# Side-chain changes in a nanobody designed against a DUF4286 family protein

The target, a DUF4286 family protein from an unclassified Dysgonomonas (possibly one domain of it), had the sequence: MFIYNTTFHIDDDILDDGLVFLKKVYIPQALVSGELYEARLSFIHHQHEESGSSFSLQFRTQSVEDLNNWAQTDGFILQQKMVELFGNKMTGFNTLLEEIDFYK

The starting binder, a 118-residue nanobody, had the sequence: EVQLQESGGGLVQAGGSLRLSCAASGSISGIIETGWYRQAPGKQREVVAVILDDGTTIYVDSVKGRFTISRDNAKNTVYLQMNSLKPEDTAVYYCNVLKLRRNAPEEWGKGTLVTVSS

Folding the sequences together gives this model.
Amino acid sequence: MFIYNTTFHIDDDILDDGLVFLKKVYIPQALVSGELYEARLSFIHHQHEESGSSFSLQFRTQSVEDLNNWAQTDGFILQQKMVELFGNKMTGFNTLLEEIDFYK
Amino acid sequence: EVQLQESGGGLVQAGGSLRLSCAASGSISGIIETGWYRQAPGKQREVVAVILDDGTTIYVDSVKGRFTISRDNAKNTVYLQMNSLKPEDTAVYYCNVLKLRRNAPEEWGKGTLVTVSS
């Protein structure tokens, strides 16, 4: 089981528009193929003052192959659209996680 | 496929107004975003405004307060109302759509020229 995490940083002046894009365009389009599923969007709290706001967007995926197929297709389209709308004011850093164990 | 037809371009004096239209036909179900873009001579094409399927709009800073994007669902047409036009707004204006489907490419119109004279 893999978790595909993107940490987005969104500048203050486009924060509302950036969140609307994530909720109304990015997430729906990312889910359509079924290669990514179970989206979770979280605000990242910081311990020190900095400009902008950061968010974690996580998807589950079954394999690295599924993630790579998505990234080369829908992921590429979504990245292009994000750059067109927001330029450098909205950026993302990707991290692939593999769940080792679950504890309750 | 979606077919897009832009219209409404022309020559206008600075401070004037124009309304562009983007009529969509063909396989129009599943459109989640319609956008207006522009390309000035020698420059890269840039986004101007987008409207989402729920009516939410996003504008770039250079046009906020001057341009309004809107949609008429009965005519399958998206409009760009351009007020307080400046010579810097001179460009070919294109519309495009993004459909909610696997590996969906953006689909573009042919463009309409807007010239703003000083």

The site was mostly helical. The binder's CDR2 lay along target D17, V20, K24 and V25, its framework met target K81, E84 and L85, and its CDR3 reached toward target Q29, S33, T73 and D74. Numbering is sequential along each chain, and all changes were made in the binder. Every structure and binding outcome here was computed, and none was measured.

## Round 1: R102N

Binder R102, in CDR3, rested against target S33 and hydrogen-bonded to its backbone. Carrying R102N, the binder was predicted to interact far more weakly than the starting design. It could not be placed reliably on the target, perhaps because asparagine lacks arginine's reach and charge.

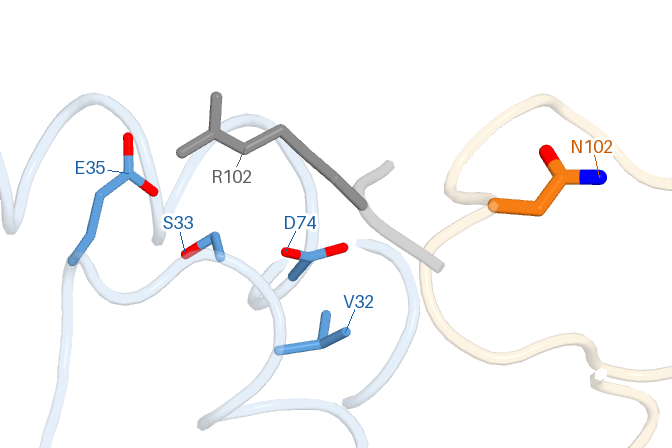
R102N, laid onto the earlier pose near target V32, S33, E35 and D74, with the old side chain gray, the new orange and target residues blue. In every panel, a dashed line is a polar contact in that particular model; the text follows the consensus of the predictions, so the two can differ.

## Round 2: N103K

Binder N103 lay against target T73 and made a backbone hydrogen bond to D74. Introducing N103K greatly loosened predicted binding, and no dependable pose emerged. The long, charged lysine may have been hard to accommodate beside this helix.

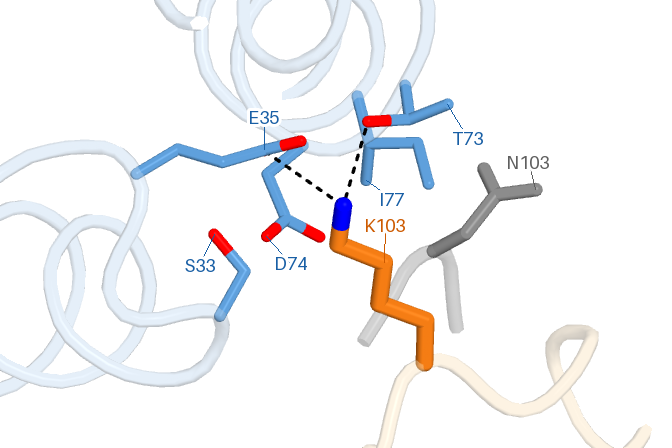
N103K near target S33, E35, T73, D74 and I77.

## Round 3: N103W

The same asparagine, beside target T73 and D74, became tryptophan. This variant was predicted to associate far less readily, again with an uncertain placement. Since lysine and tryptophan are both larger than asparagine, limited room was a plausible explanation.

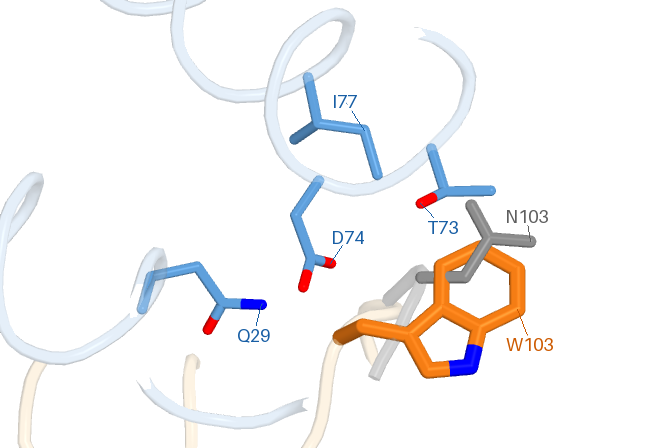
N103W near target Q29, T73, D74 and I77.

## Round 4: R102Y

Tyrosine replaced the arginine that contacted target S33. R102Y made for a much worse predicted binder, with no convincing pose. Bulk and a hydroxyl apparently could not stand in for a flexible, positive side chain.

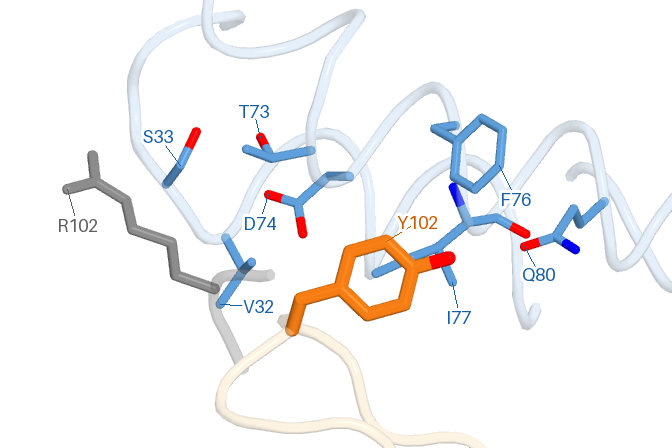
R102Y, laid onto the earlier pose near target S33, T73, D74 and I77.

## Round 5: N96R/R102G/E106L

Binder N96 grazed target K81, R102 contacted target S33, and E106 formed a salt bridge with target K81 while lying near the like-charged E84. The modelled interaction was far weaker, and its geometry unresolved. Losing R102 might have sufficed, but the changes were not separated. The starting design remained the best so far.

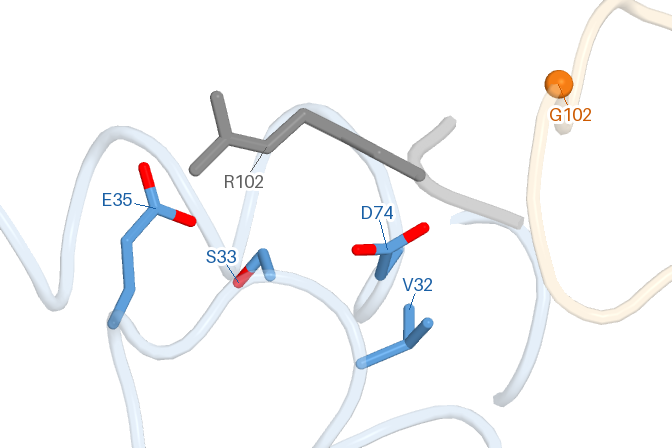
R102G, laid onto the earlier pose near target V32, S33, E35 and D74.

## Round 6: L100S

Binder L100, in CDR3, packed against target P28, Q29 and V32. L100S tightened predicted binding and was carried forward. Serine only brushed Q29 and V32, while binder T56 gained a hydrogen bond to target K24. A smaller residue may have let the binder settle differently, although the local contacts did not explain the gain.

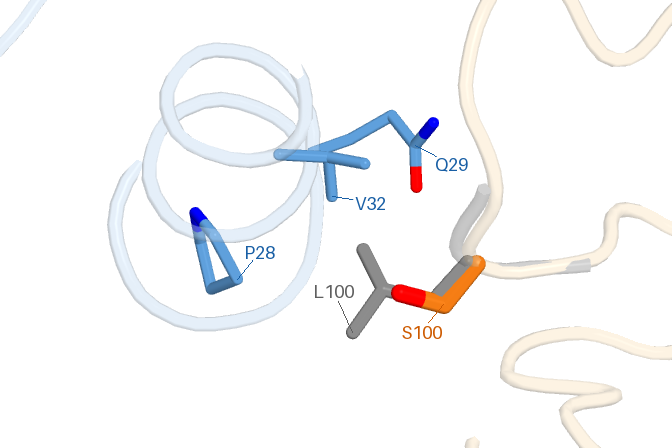
L100S near target P28, Q29 and V32.

## Round 7: E33M

Binder E33, in CDR1, lay against target K81 and formed a salt bridge with it. The E33M variant was predicted to associate more readily than the best design so far, and replaced it. Methionine kept the packing without the charge. Binder N96 now hydrogen-bonded to K81, and binder I32 packed against target Q29. The hydrocarbon stem of K81 probably suited a nonpolar neighbour, with other residues satisfying its charged tip.

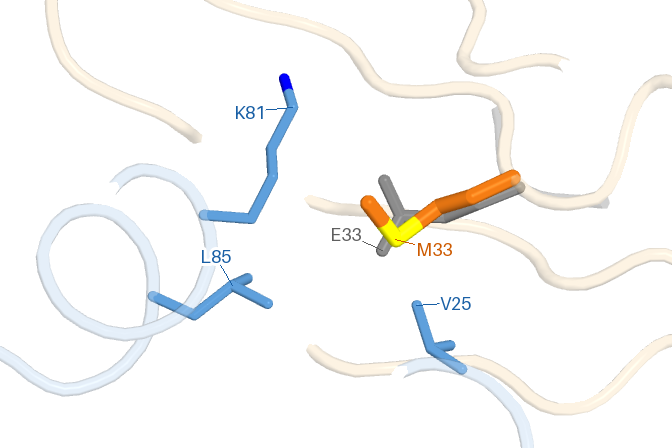
E33M near target V25, K81 and L85.

## Round 8: I28T

Binder I28, in CDR1, had no lasting contact with the target. I28T left predicted binding about the same and was not kept. Binder R102 gained a hydrogen bond to target S33, but the threonine stayed clear of the interface, which probably explained the indifference.

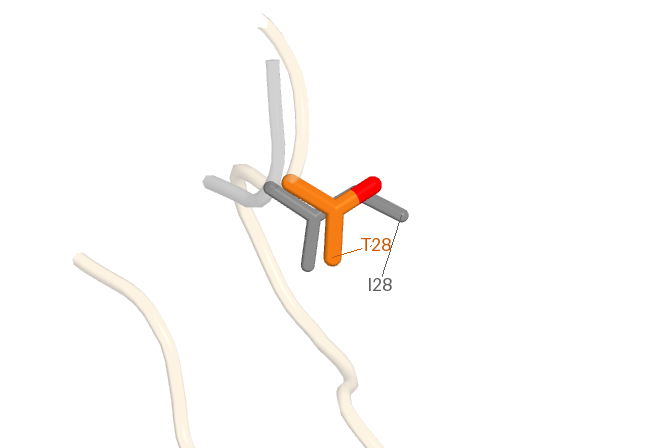
I28T, with no target residue close enough to be drawn.

## Round 9: G30N/R101S/N103S

Binder G30 made no steady contact, R101 made a backbone hydrogen bond to target Q29, and N103 contacted target T73 and D74. Together, the changes strengthened the predicted interaction, and all were carried forward.

N30 and S103 made no persistent contact, and S101 only skimmed Q29. However, binder R102 gained a hydrogen bond to target T73 and a salt bridge with D74, and binder L98 packed against target K81. Smaller neighbours may have freed the arginine to reach D74, though no single change could be credited.

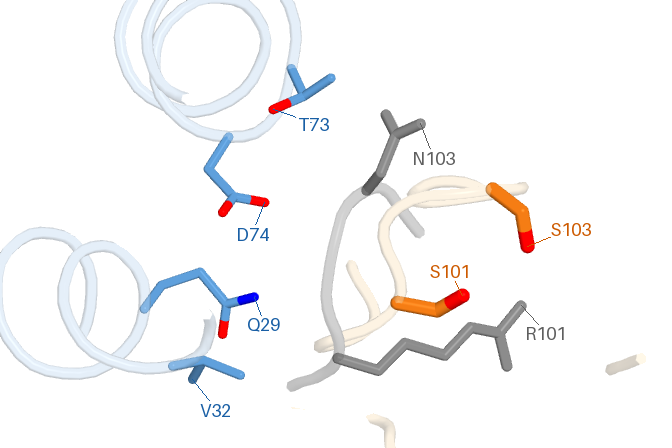
R101S and N103S near target Q29, V32, T73 and D74.

## Round 10: I32T

Binder I32 packed against target Q29. I32T loosened predicted binding and was discarded. Threonine scarcely reached Q29, and both the hydrogen bond from binder T56 to target K24 and the packing of binder P105 on target I77 disappeared. The shorter side chain may have supported the pose less well.

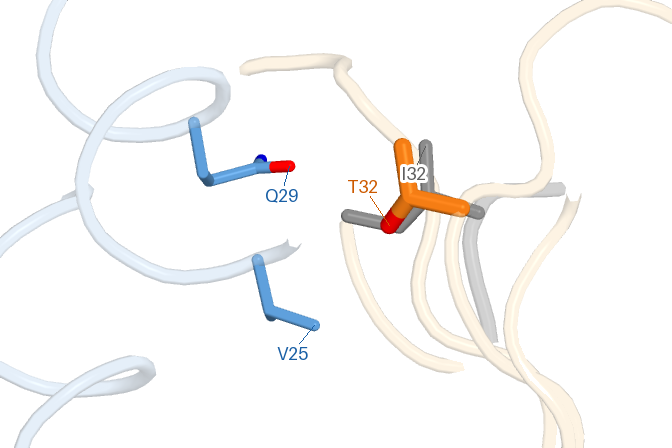
I32T near target V25 and Q29.

## Round 11: E106Y

Binder E106 packed against target I77 and K81 and formed a salt bridge with K81, despite the nearby target E84. The E106Y variant was predicted to associate far less readily than the best design so far. Tyrosine found no stable contact. Binder V47 gained packing on target E84, but binder N96 lost its bond to K81 and P105 its packing on I77. The salt bridge apparently outweighed any repulsion from E84.

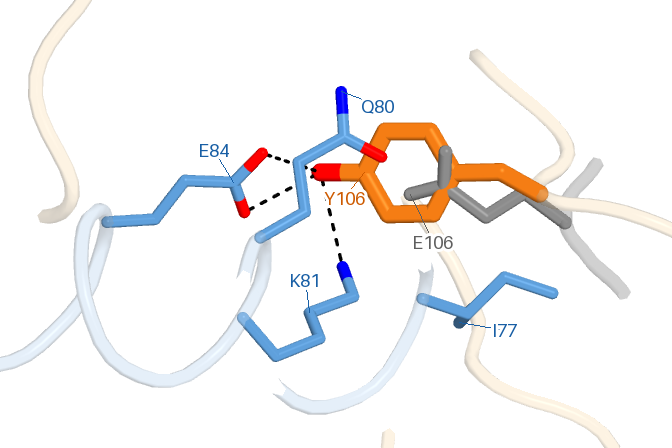
E106Y near target I77, Q80, K81 and E84.

## Round 12: M33E/T56S/S100L

Binder M33 packed against target K81, T56 hydrogen-bonded to target K24, and S100 lightly touched target Q29 and V32. The combination made for a much worse predicted binder. E33 and L100 regained their salt bridge and packing, respectively, but S56 merely grazed target V20, and binder R102 lost its bonds to target T73 and D74. Undoing two earlier gains probably contributed, leaving the effect of T56S unknown.

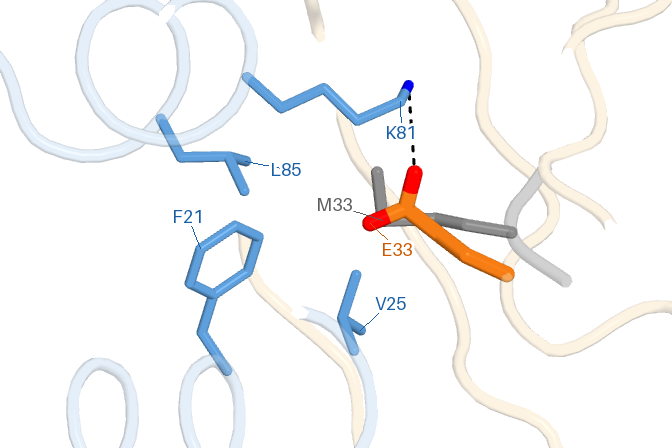
M33E near target F21, V25, K81 and L85.

## Round 13: I32T/K99R/E106Y

Binder I32 packed against target Q29, K99 just reached it, and E106 engaged target I77 and K81. With these changes, the computed interaction was far weaker than that of the best design so far. R99 made a backbone hydrogen bond to Q29, but T32 hardly touched it, Y106 lost hold of the target, and binder N96 no longer bonded to K81. The new bond apparently could not offset two changes already unfavourable alone.

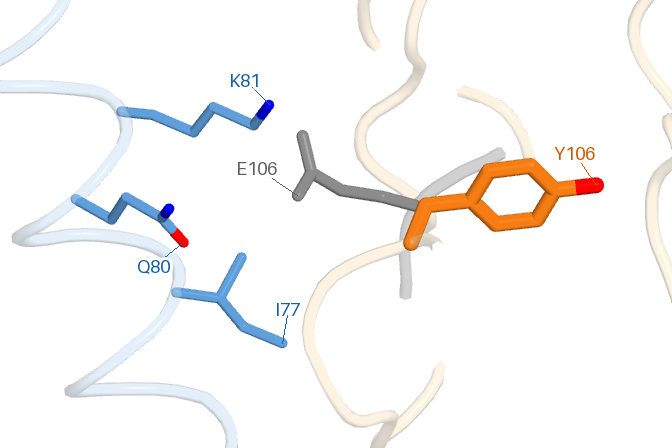
E106Y near target I77, Q80 and K81.

## Round 14: I32K/S101G/P105S

Binder I32 packed against target Q29, S101 brushed it, and P105 rested on target I77. Predicted binding was roughly preserved, and the changes were not kept. K32 hydrogen-bonded to the backbone of target K24, while S105 only skimmed I77. Binder S100 and the G101 backbone bonded to Q29, and binder A104 contacted target Q29 and D74. These gains may have balanced binder R102's loss of its bonds to target E35, T73 and D74.

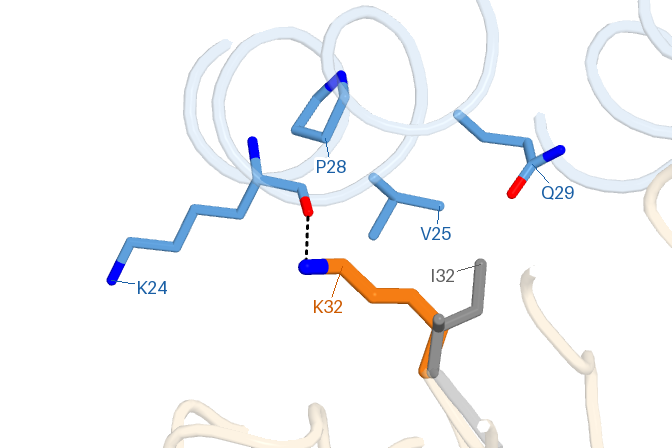
I32K near target K24, V25, P28 and Q29.

## Round 15: Y59N

Binder Y59, in CDR2, made no sustained contact with the target. Y59N gave an essentially unchanged predicted binder and was not adopted. Asparagine made only a glancing contact with target D17, suggesting a peripheral position.

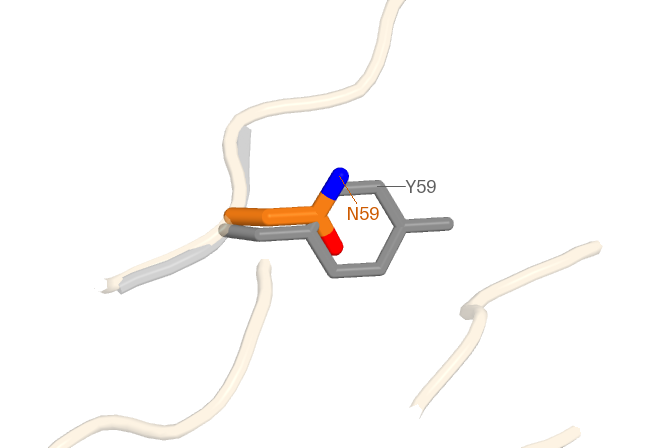
Y59N, with no target residue close enough to be drawn.

## Round 16: D54L/I58P/E106Q

Binder D54 formed a salt bridge with target K24, I58 packed against target D17, and E106 paired with target K81. The modelled interaction was far weaker than that of the best design so far, with no trustworthy pose. Both lysines lost an acidic partner, and proline may have distorted CDR2, but these effects could not be separated.

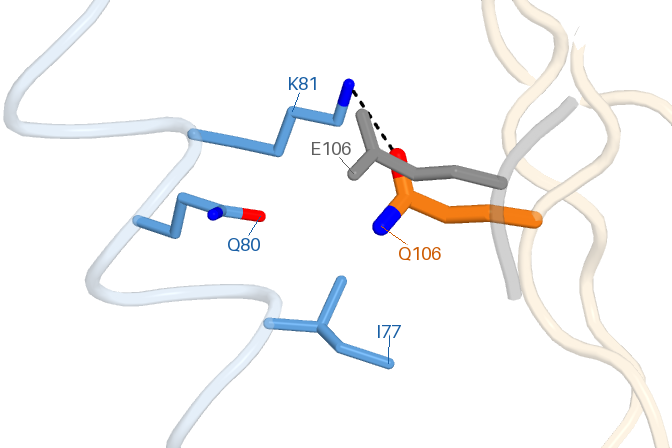
E106Q near target I77, Q80 and K81.

## What the predictions favoured

The best design overall came from round 9 and carried G30N/E33M/L100S/R101S/N103S. It was predicted to bind far better than the start, with a confidently modelled interface.

Its sequence was: EVQLQESGGGLVQAGGSLRLSCAASGSISNIIMTGWYRQAPGKQREVVAVILDDGTTIYVDSVKGRFTISRDNAKNTVYLQMNSLKPEDTAVYYCNVLKSSRSAPEEWGKGTLVTVSS

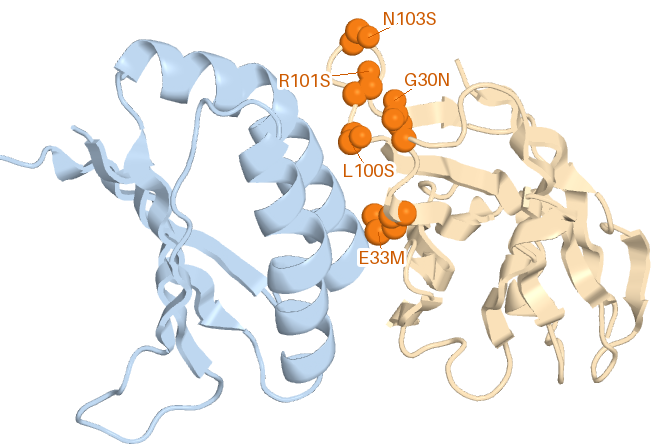
The final complex, with the target pale blue, the binder pale orange and side chains differing from the start as orange spheres.

Target K81 was central to this interface. The predictions favoured nonpolar packing against it from binder M33, and the model also placed L98 there, with hydrogen bonds from Y37 and N96 and a salt bridge from E106. Every variant lacking that glutamate fared far worse, though only tyrosine was tested alone.

In CDR3, the predictions favoured arginine at 102, reaching target E35, T73 and D74, with small residues nearby: serine at 100 and, as part of a group, at 101 and 103. Isoleucine at binder position 32, against target Q29, was preferred to threonine.

The remaining contacts were supported mainly by the modelled structure. Binder D54 and T56 supplied an acid and a hydroxyl for target K24, and binder D61 paired with target K89. Nonpolar binder residues covered the rest: L52 on target K24 and V25, V47 and V50 on L85, I58 on D17, and P105 on I77.

The predictions argued against replacing binder R102 or E106, placing large side chains at 103, or restoring leucine at 100 or glutamate at 33 merely to recover their contacts.